# Designing an antibody Fv against a TNase-like domain

An exposed patch of β-strands and loops poses a chemical problem: a binder must cover a few nonpolar side chains without stripping water from the surrounding charges and leaving them unpaired. Here that patch belongs to a TNase-like domain-containing protein from Alphaproteobacteria, and the sequence may represent just one domain. Every structure and binding effect described is computed, not measured.

Target: MAACSAERDIGPEPVTEIVWFDGDSGAINGVDFRLADVDAPETGPLKSRGGAQCENERARGFAAKKFMMDATSSASIRITQSIGADRYDREIIRIEVNGEDLAQLGVSAGHLAPWPHRGSKALKAKPDWCK

Starting Fv: VH: EVQLQESGPSLVKPSQTLSLTCSVTGDSVTSDSWSWIRKFPGNKLEYMGYIHESGNTYYHPSLKSRISITRDTSKNQYYLQLNSVTTEDTATYYCARQTLDYWGQGTSVTVSS VL: DIVLTQSPATLSVTPGDSVSLSCRASQSVNDRLHWYQQKSHESPRLLIKYASTLESGIPSRFSGSGSGTDFTLSINSVETEDFGMYFCQQKFRGPYTFGGGTKLEIK

Computed backbone of the complex, before any changes:
Amino acid sequence: MAACSAERDIGPEPVTEIVWFDGDSGAINGVDFRLADVDAPETGPLKSRGGAQCENERARGFAAKKFMMDATSSASIRITQSIGADRYDREIIRIEVNGEDLAQLGVSAGHLAPWPHRGSKALKAKPDWCK
Amino acid sequence: EVQLQESGPSLVKPSQTLSLTCSVTGDSVTSDSWSWIRKFPGNKLEYMGYIHESGNTYYHPSLKSRISITRDTSKNQYYLQLNSVTTEDTATYYCARQTLDYWGQGTSVTVSS
Amino acid sequence: DIVLTQSPATLSVTPGDSVSLSCRASQSVNDRLHWYQQKSHESPRLLIKYASTLESGIPSRFSGSGSGTDFTLSINSVETEDFGMYFCQQKFRGPYTFGGGTKLEIK
């Protein structure tokens, strides 16, 4: 059997289906993922568990989701890093779209914000999308 | 504690639509992701798909043309609809939280003339 | 699709025996391999997640090991309530798949 240590990711296999749940999470071929080291505004109903803190955040969340859908539509997509699973059973990954890092594209477009981590530990506070 | 319970018909005729309901207590259907799994005669399990807390869905490729998973927030329920059934859809159907840590009791469905 | 092959298909033991159940994947699933128990007339119950993590409320006589393609569920000193079906499941790549099961039965 070839080396087992490199087997902990959803890999560079062809991406045949990607579904976005919001601006930083979705599913690839039915496997839930989250983009590493960034945060997106929440799309959930205000005052619900895990929902947006204000209407502007919710609107920005849907805009971020649309950006991700558009950026990955009819594009060359590669998973370039798989860091592991989080407590929600999602693969923490980085994705390239036409050779460019998608998380960075989202940050540059104002739809995502940096939220760096070391393993499972956030290095700074979660971005506030209502300011 | 999260609890799930399936309900629906036990007998469906070929070519009809199988409709099942999962009633959820102890958690909100919009705060988590929810799955349907079935077990065929002979102990073969198949993961059919899920509805994510966002409302987006994923379906097993072999079922994609005839499956639908939806939810109703006001009733705290989610649903399976499987169109154009054949005898090969005879199985015990389970609802479960997407992490598969909580399962319903299962409901037996026979597809027969 | 990733095929999970469980062996043996049936394992007959006496209460107090210790046993190991095998699950082999057709390609690597890293540690995204989970184990379920299903007793007669019951729904499946999650035992082990991520190959080796014991689910809350599961007796410590259950343990899991392995990564990549070769996984083992171990039961130390089988008790009468342990008889039933055991399934492995991968959540590494869609579609998620289950093994064919191992029936643990009384000798």

HC and LC mark the binder's heavy and light chains, numbered sequentially rather than by an antibody scheme. The starting design has no reliably modelled binding mode. Each variant is made from the best design so far and compared with it.

1. HC Y58→F + LC N30→G is predicted to weaken binding. The mutations remove a hydroxyl from CDR-H2 and an amide side chain from CDR-L1. Neither design docks convincingly, so the comparison is uncertain and no contact explains it. The starting design stays.

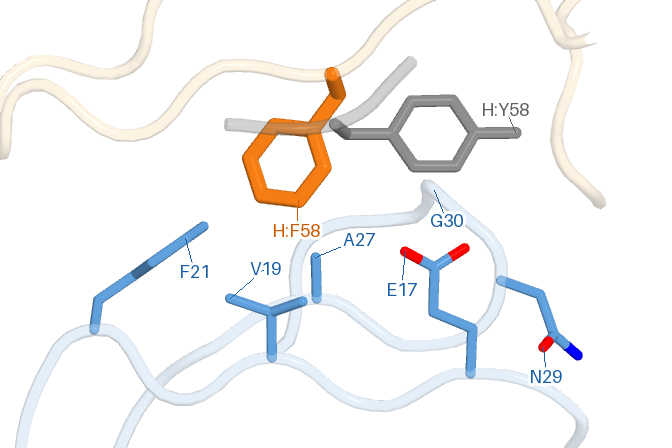
HC Y58→F near target F21, N29 and G30, with the old side chain in gray, the new in orange and target residues in blue. The close-ups each come from a single predicted structure, whose polar contacts are dashed; the text follows the consensus of the predictions, so the two can differ.

2. HC S33→A + HC S54→D is expected to reduce affinity. CDR-H1 loses a hydroxyl and CDR-H2 gains a negative charge, but with the binder's placement still unresolved, the result says little about either position. Neither mutation is kept.

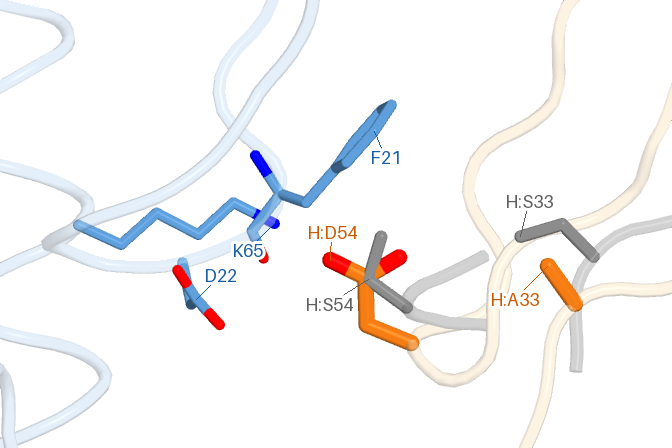
HC S33→A + HC S54→D with target F21, D22 and K65.

3. With LC D31→Y + LC Y50→F, the Fv is expected to be a weaker binder. A ring replaces a carboxylate in CDR-L1, and CDR-L2 loses a hydroxyl. Again there is no trustworthy complex to interpret, and the starting design stands.

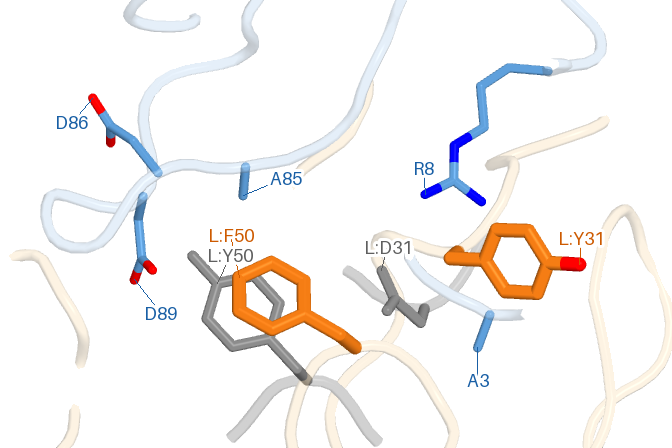
LC D31→Y + LC Y50→F with target R8, A85 and D89.

4. LC K91→R + LC R93→Y, both in CDR-L3, is predicted to strengthen binding. A credible complex emerges, in which LC R91 forms a salt bridge with target D89 and LC Y93 rests against target P12 and E13. Arginine's guanidinium suits a carboxylate, and aromatic rings sit well against proline, so either could contribute. Both carry forward.

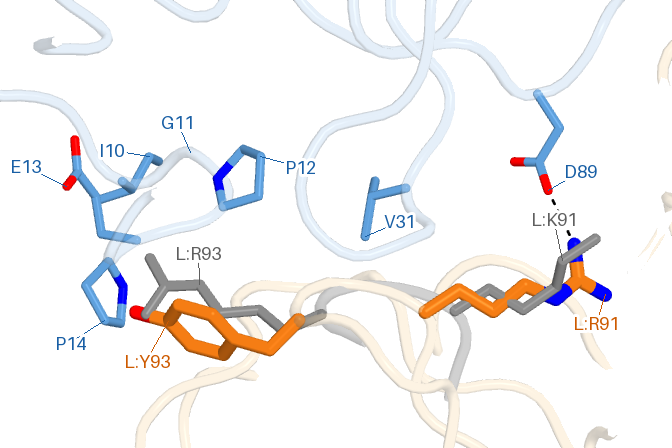
LC K91→R + LC R93→Y with target P12, E13 and D89.

5. HC Y50→V + HC Q98→V is expected to reduce affinity sharply. Both original residues hydrogen-bond to target D32, which HC Y50 also lies against, and the variant has no dependable docking. Valine is shorter and has no side-chain donor, so the pair probably leaves a gap and an unpartnered carboxylate. Variant 4 remains the best design so far.

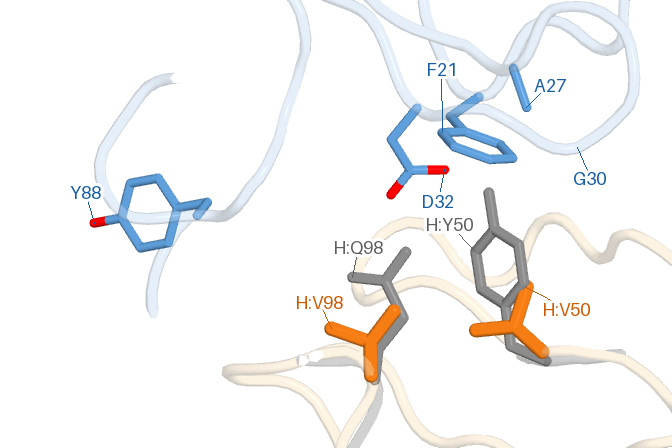
HC Y50→V + HC Q98→V, overlaid on the earlier pose, with target F21, G30 and D32.

6. LC N30→I + LC G94→L is predicted to weaken binding greatly. Beforehand, LC N30 only grazes target I10, and LC G94 brushes target N29 and V31. Afterwards the binder cannot be placed reliably. Such light contacts hardly explain the loss, though leucine may crowd the target or disturb a turn that needs glycine. The pair is dropped.

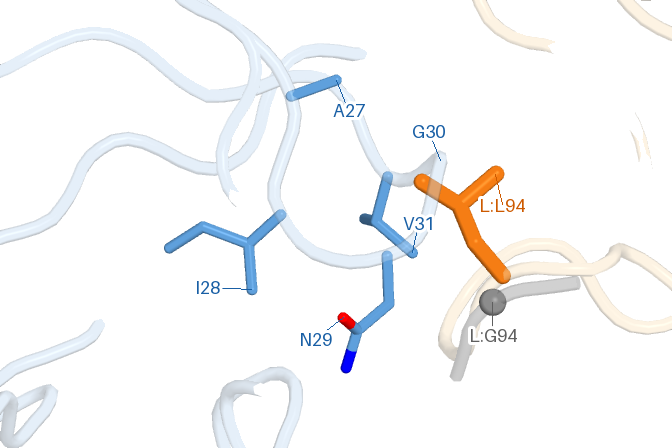
LC G94→L, overlaid on the earlier pose, with target N29, G30 and V31.

7. HC S54→G + LC R32→F gives what is expected to be a much weaker binder. HC S54 has only marginal contact with target F21, whereas LC R32 makes a salt bridge with target E91. The defined binding mode disappears. Losing the charge pair is the likelier cause, although glycine could also loosen CDR-H2. Both original residues stay.

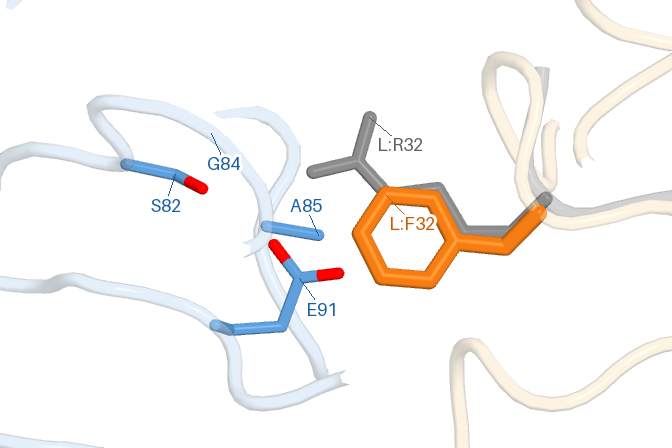
LC R32→F, overlaid on the earlier pose, with target G84, A85 and E91.

8. For HC S54→Y + HC N56→F, binding is predicted to weaken markedly. HC N56 lies against target F21, with HC S54 at its edge. Adding rings beside a phenylalanine might seem attractive, but no convincing complex survives. The pair may be too bulky for a spot that also borders target K65. Variant 4 still leads.

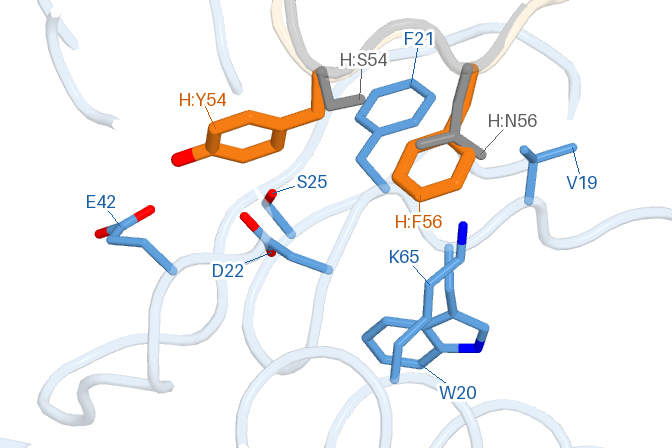
HC S54→Y + HC N56→F, overlaid on the earlier pose, with target V19, F21 and K65.

9. HC S31→R + LC Y96→L is expected to enhance affinity. In CDR-H1, hydrogen bonds to target R49 give way to two positive charges in close proximity. LC Y96 sits against target V31, while the leucine only skims target G30 and V31. HC Y50 also loses its packing against target D32, and HC Q98 its hydrogen bond there. These contacts do not account for the gain, but both mutations carry forward.

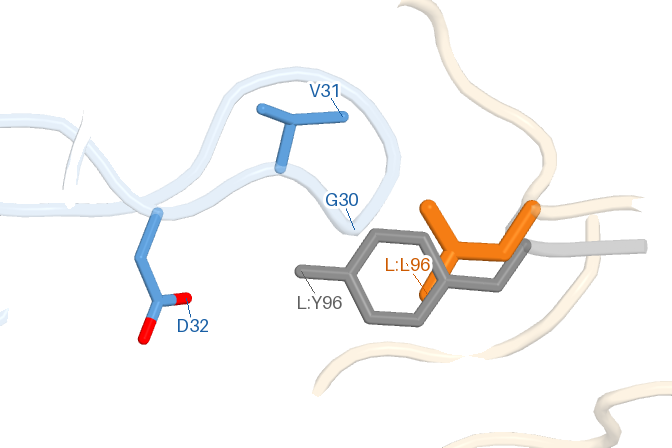
LC Y96→L with target G30, V31 and D32.

10. HC Y58→W + LC Y93→I is predicted to strengthen binding substantially. Tryptophan gives up tyrosine's hydrogen bond to the target N29 backbone but still covers target N29 and G30, where glycine's exposed backbone plausibly suits a broad, flat ring. LC Y93, by now only brushing target I10 and V31, becomes an isoleucine that grazes V31 alone. Elsewhere, HC Q98 regains its bond to target D32 and LC F92 settles against target E91, so the benefit may be spread across the interface. This becomes the best design so far.

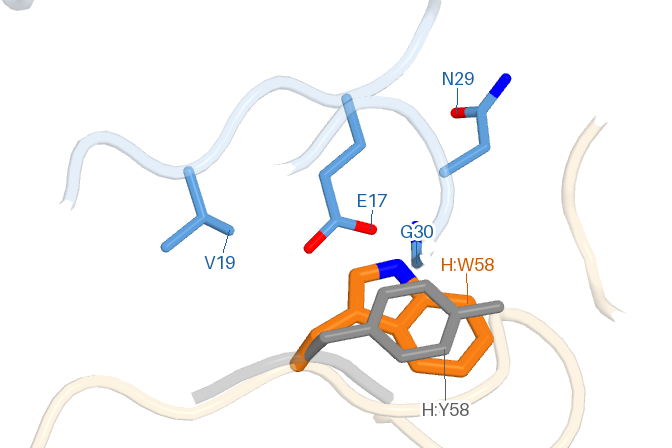
HC Y58→W with target V19, N29 and G30.

11. With HC Y50→F + HC N56→E, the design is expected to be a stronger binder. HC F50 keeps the ring against target F21 and G30 but loses contact with target D32, hydrogen bond included. HC E56 turns a hydrogen bond with target K65 into a salt bridge, and its longer side chain lies along target V19 and K65 as well as F21. That added reach and charge pairing plausibly outweigh the lost bond. Both are kept.

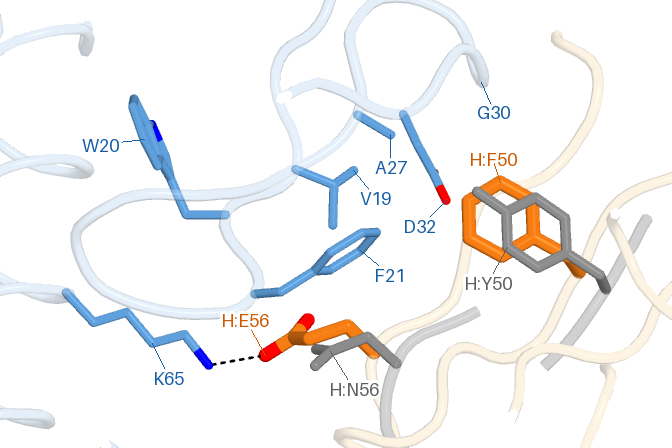
HC Y50→F + HC N56→E with target V19, F21, D32 and K65.

12. The reversion HC F50→Y + HC W58→Y is expected to reduce affinity. Both rings keep their neighbours, and the hydroxyls restore hydrogen bonds to target D32 and the target N29 backbone, while HC Q98 loses its bond to D32. The restored bonds may not repay the cost of taking these groups out of water, or the smaller ring at HC 58 may cover less surface. Variant 11 holds.

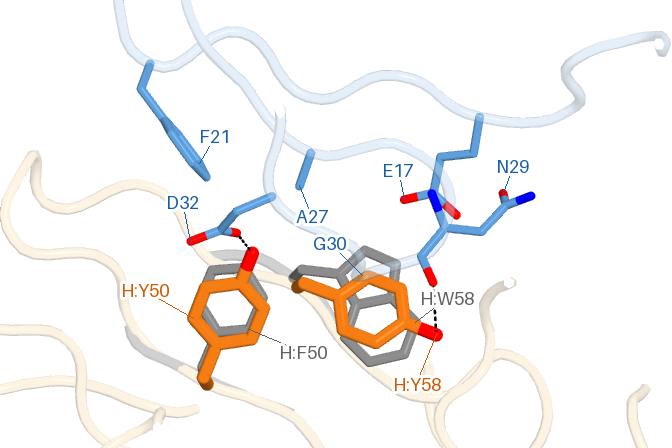
HC F50→Y + HC W58→Y, with the old binder overlaid on the new pose, near target F21, N29, G30 and D32.

13. LC Y50→R + LC I93→V is predicted to leave binding essentially unchanged. LC Y50 lies against target A85 and D89 and hydrogen-bonds to D89. Arginine exchanges these contacts for a salt bridge to D89, apparently an even trade. Valine, like isoleucine, only skims target V31. The pair is not adopted.

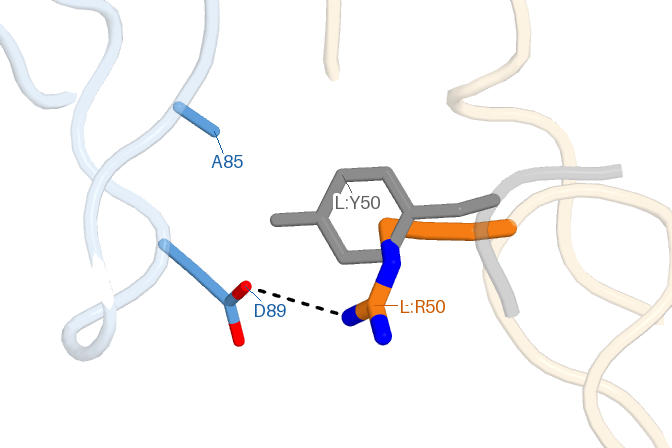
LC Y50→R with target A85 and D89.

14. HC E56→N + HC W58→Y is predicted to weaken binding. Asparagine keeps contact with target F21, but loses V19 and offers K65 only a hydrogen bond. Tyrosine again bonds to the target N29 backbone, and LC F92 gains contact with target R8. Variants 12 and 14 both remove the tryptophan, which suggests that it matters, though neither isolates it. Variant 11 is retained.

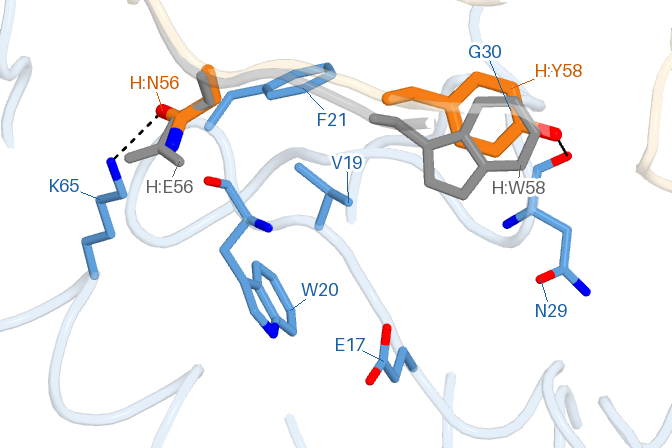
HC E56→N + HC W58→Y with target V19, F21, N29 and K65.

15. HC F50→L + LC F92→L is expected to be a far weaker binder. HC L50 loses target F21 and scarcely reaches G30, whereas LC L92 still lies against target E91. New contacts from HC W58 to target E17 and from LC R32 to target G84 do not compensate. The lost ring at HC 50 is the likelier cause, in line with variant 5. Neither mutation is kept.

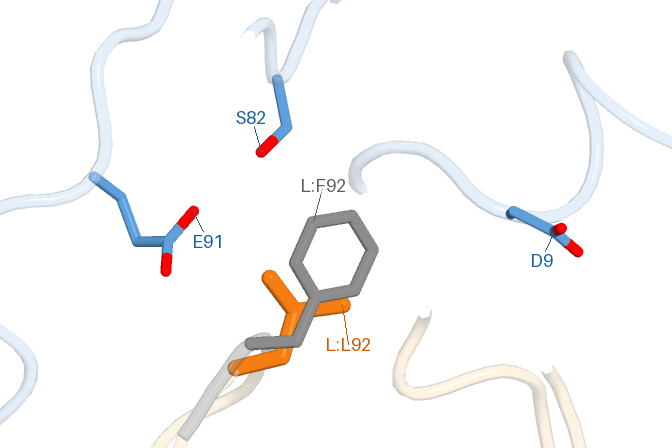
LC F92→L with target D9, S82 and E91.

Variant 11 is the best design overall, with a confidently modelled interface and far stronger predicted binding than the start. It carries HC S31→R + HC Y50→F + HC N56→E + HC Y58→W + LC K91→R + LC R93→I + LC Y96→L.

Final Fv: VH: EVQLQESGPSLVKPSQTLSLTCSVTGDSVTRDSWSWIRKFPGNKLEYMGFIHESGETWYHPSLKSRISITRDTSKNQYYLQLNSVTTEDTATYYCARQTLDYWGQGTSVTVSS VL: DIVLTQSPATLSVTPGDSVSLSCRASQSVNDRLHWYQQKSHESPRLLIKYASTLESGIPSRFSGSGSGTDFTLSINSVETEDFGMYFCQQRFIGPLTFGGGTKLEIK

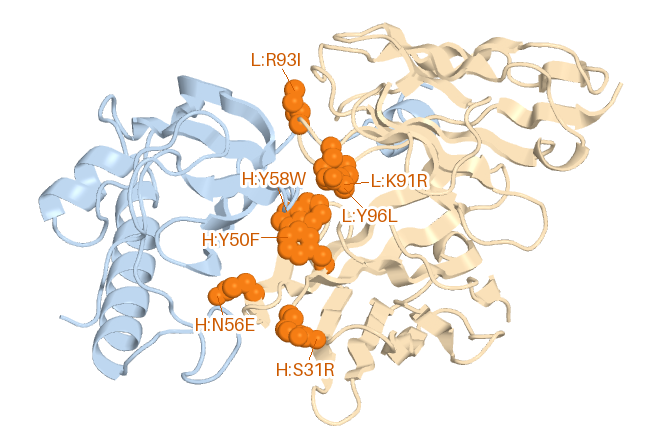
The final complex, with the target in pale blue, the binder in pale orange and side chains that differ from the start as orange spheres.

For this target, the predictions favor flat rings over F21 and the N29–G30 loop, supplied by HC F50, H52 and W58. Around them, they favor complementary charges: HC E56 for target K65, the framework residue HC K64 for target E17, and LC R32 for target E91, which LC F92 also covers. Target D32 takes a hydrogen bond from HC Q98. Target D89 meets HC T99 and a donor at LC 50, where tyrosine and arginine appear comparable. LC R91 and I93 make no notable final contact, and HC R31 beside target R49 is not evidence that like charges help.

The predictions disfavor aliphatic residues at HC 50, a return to tyrosine at HC 58, paired rings at HC 54 and 56, bulk at LC 94 and loss of the charge at LC 32. Each of these cautions is an inference from mutations made in pairs.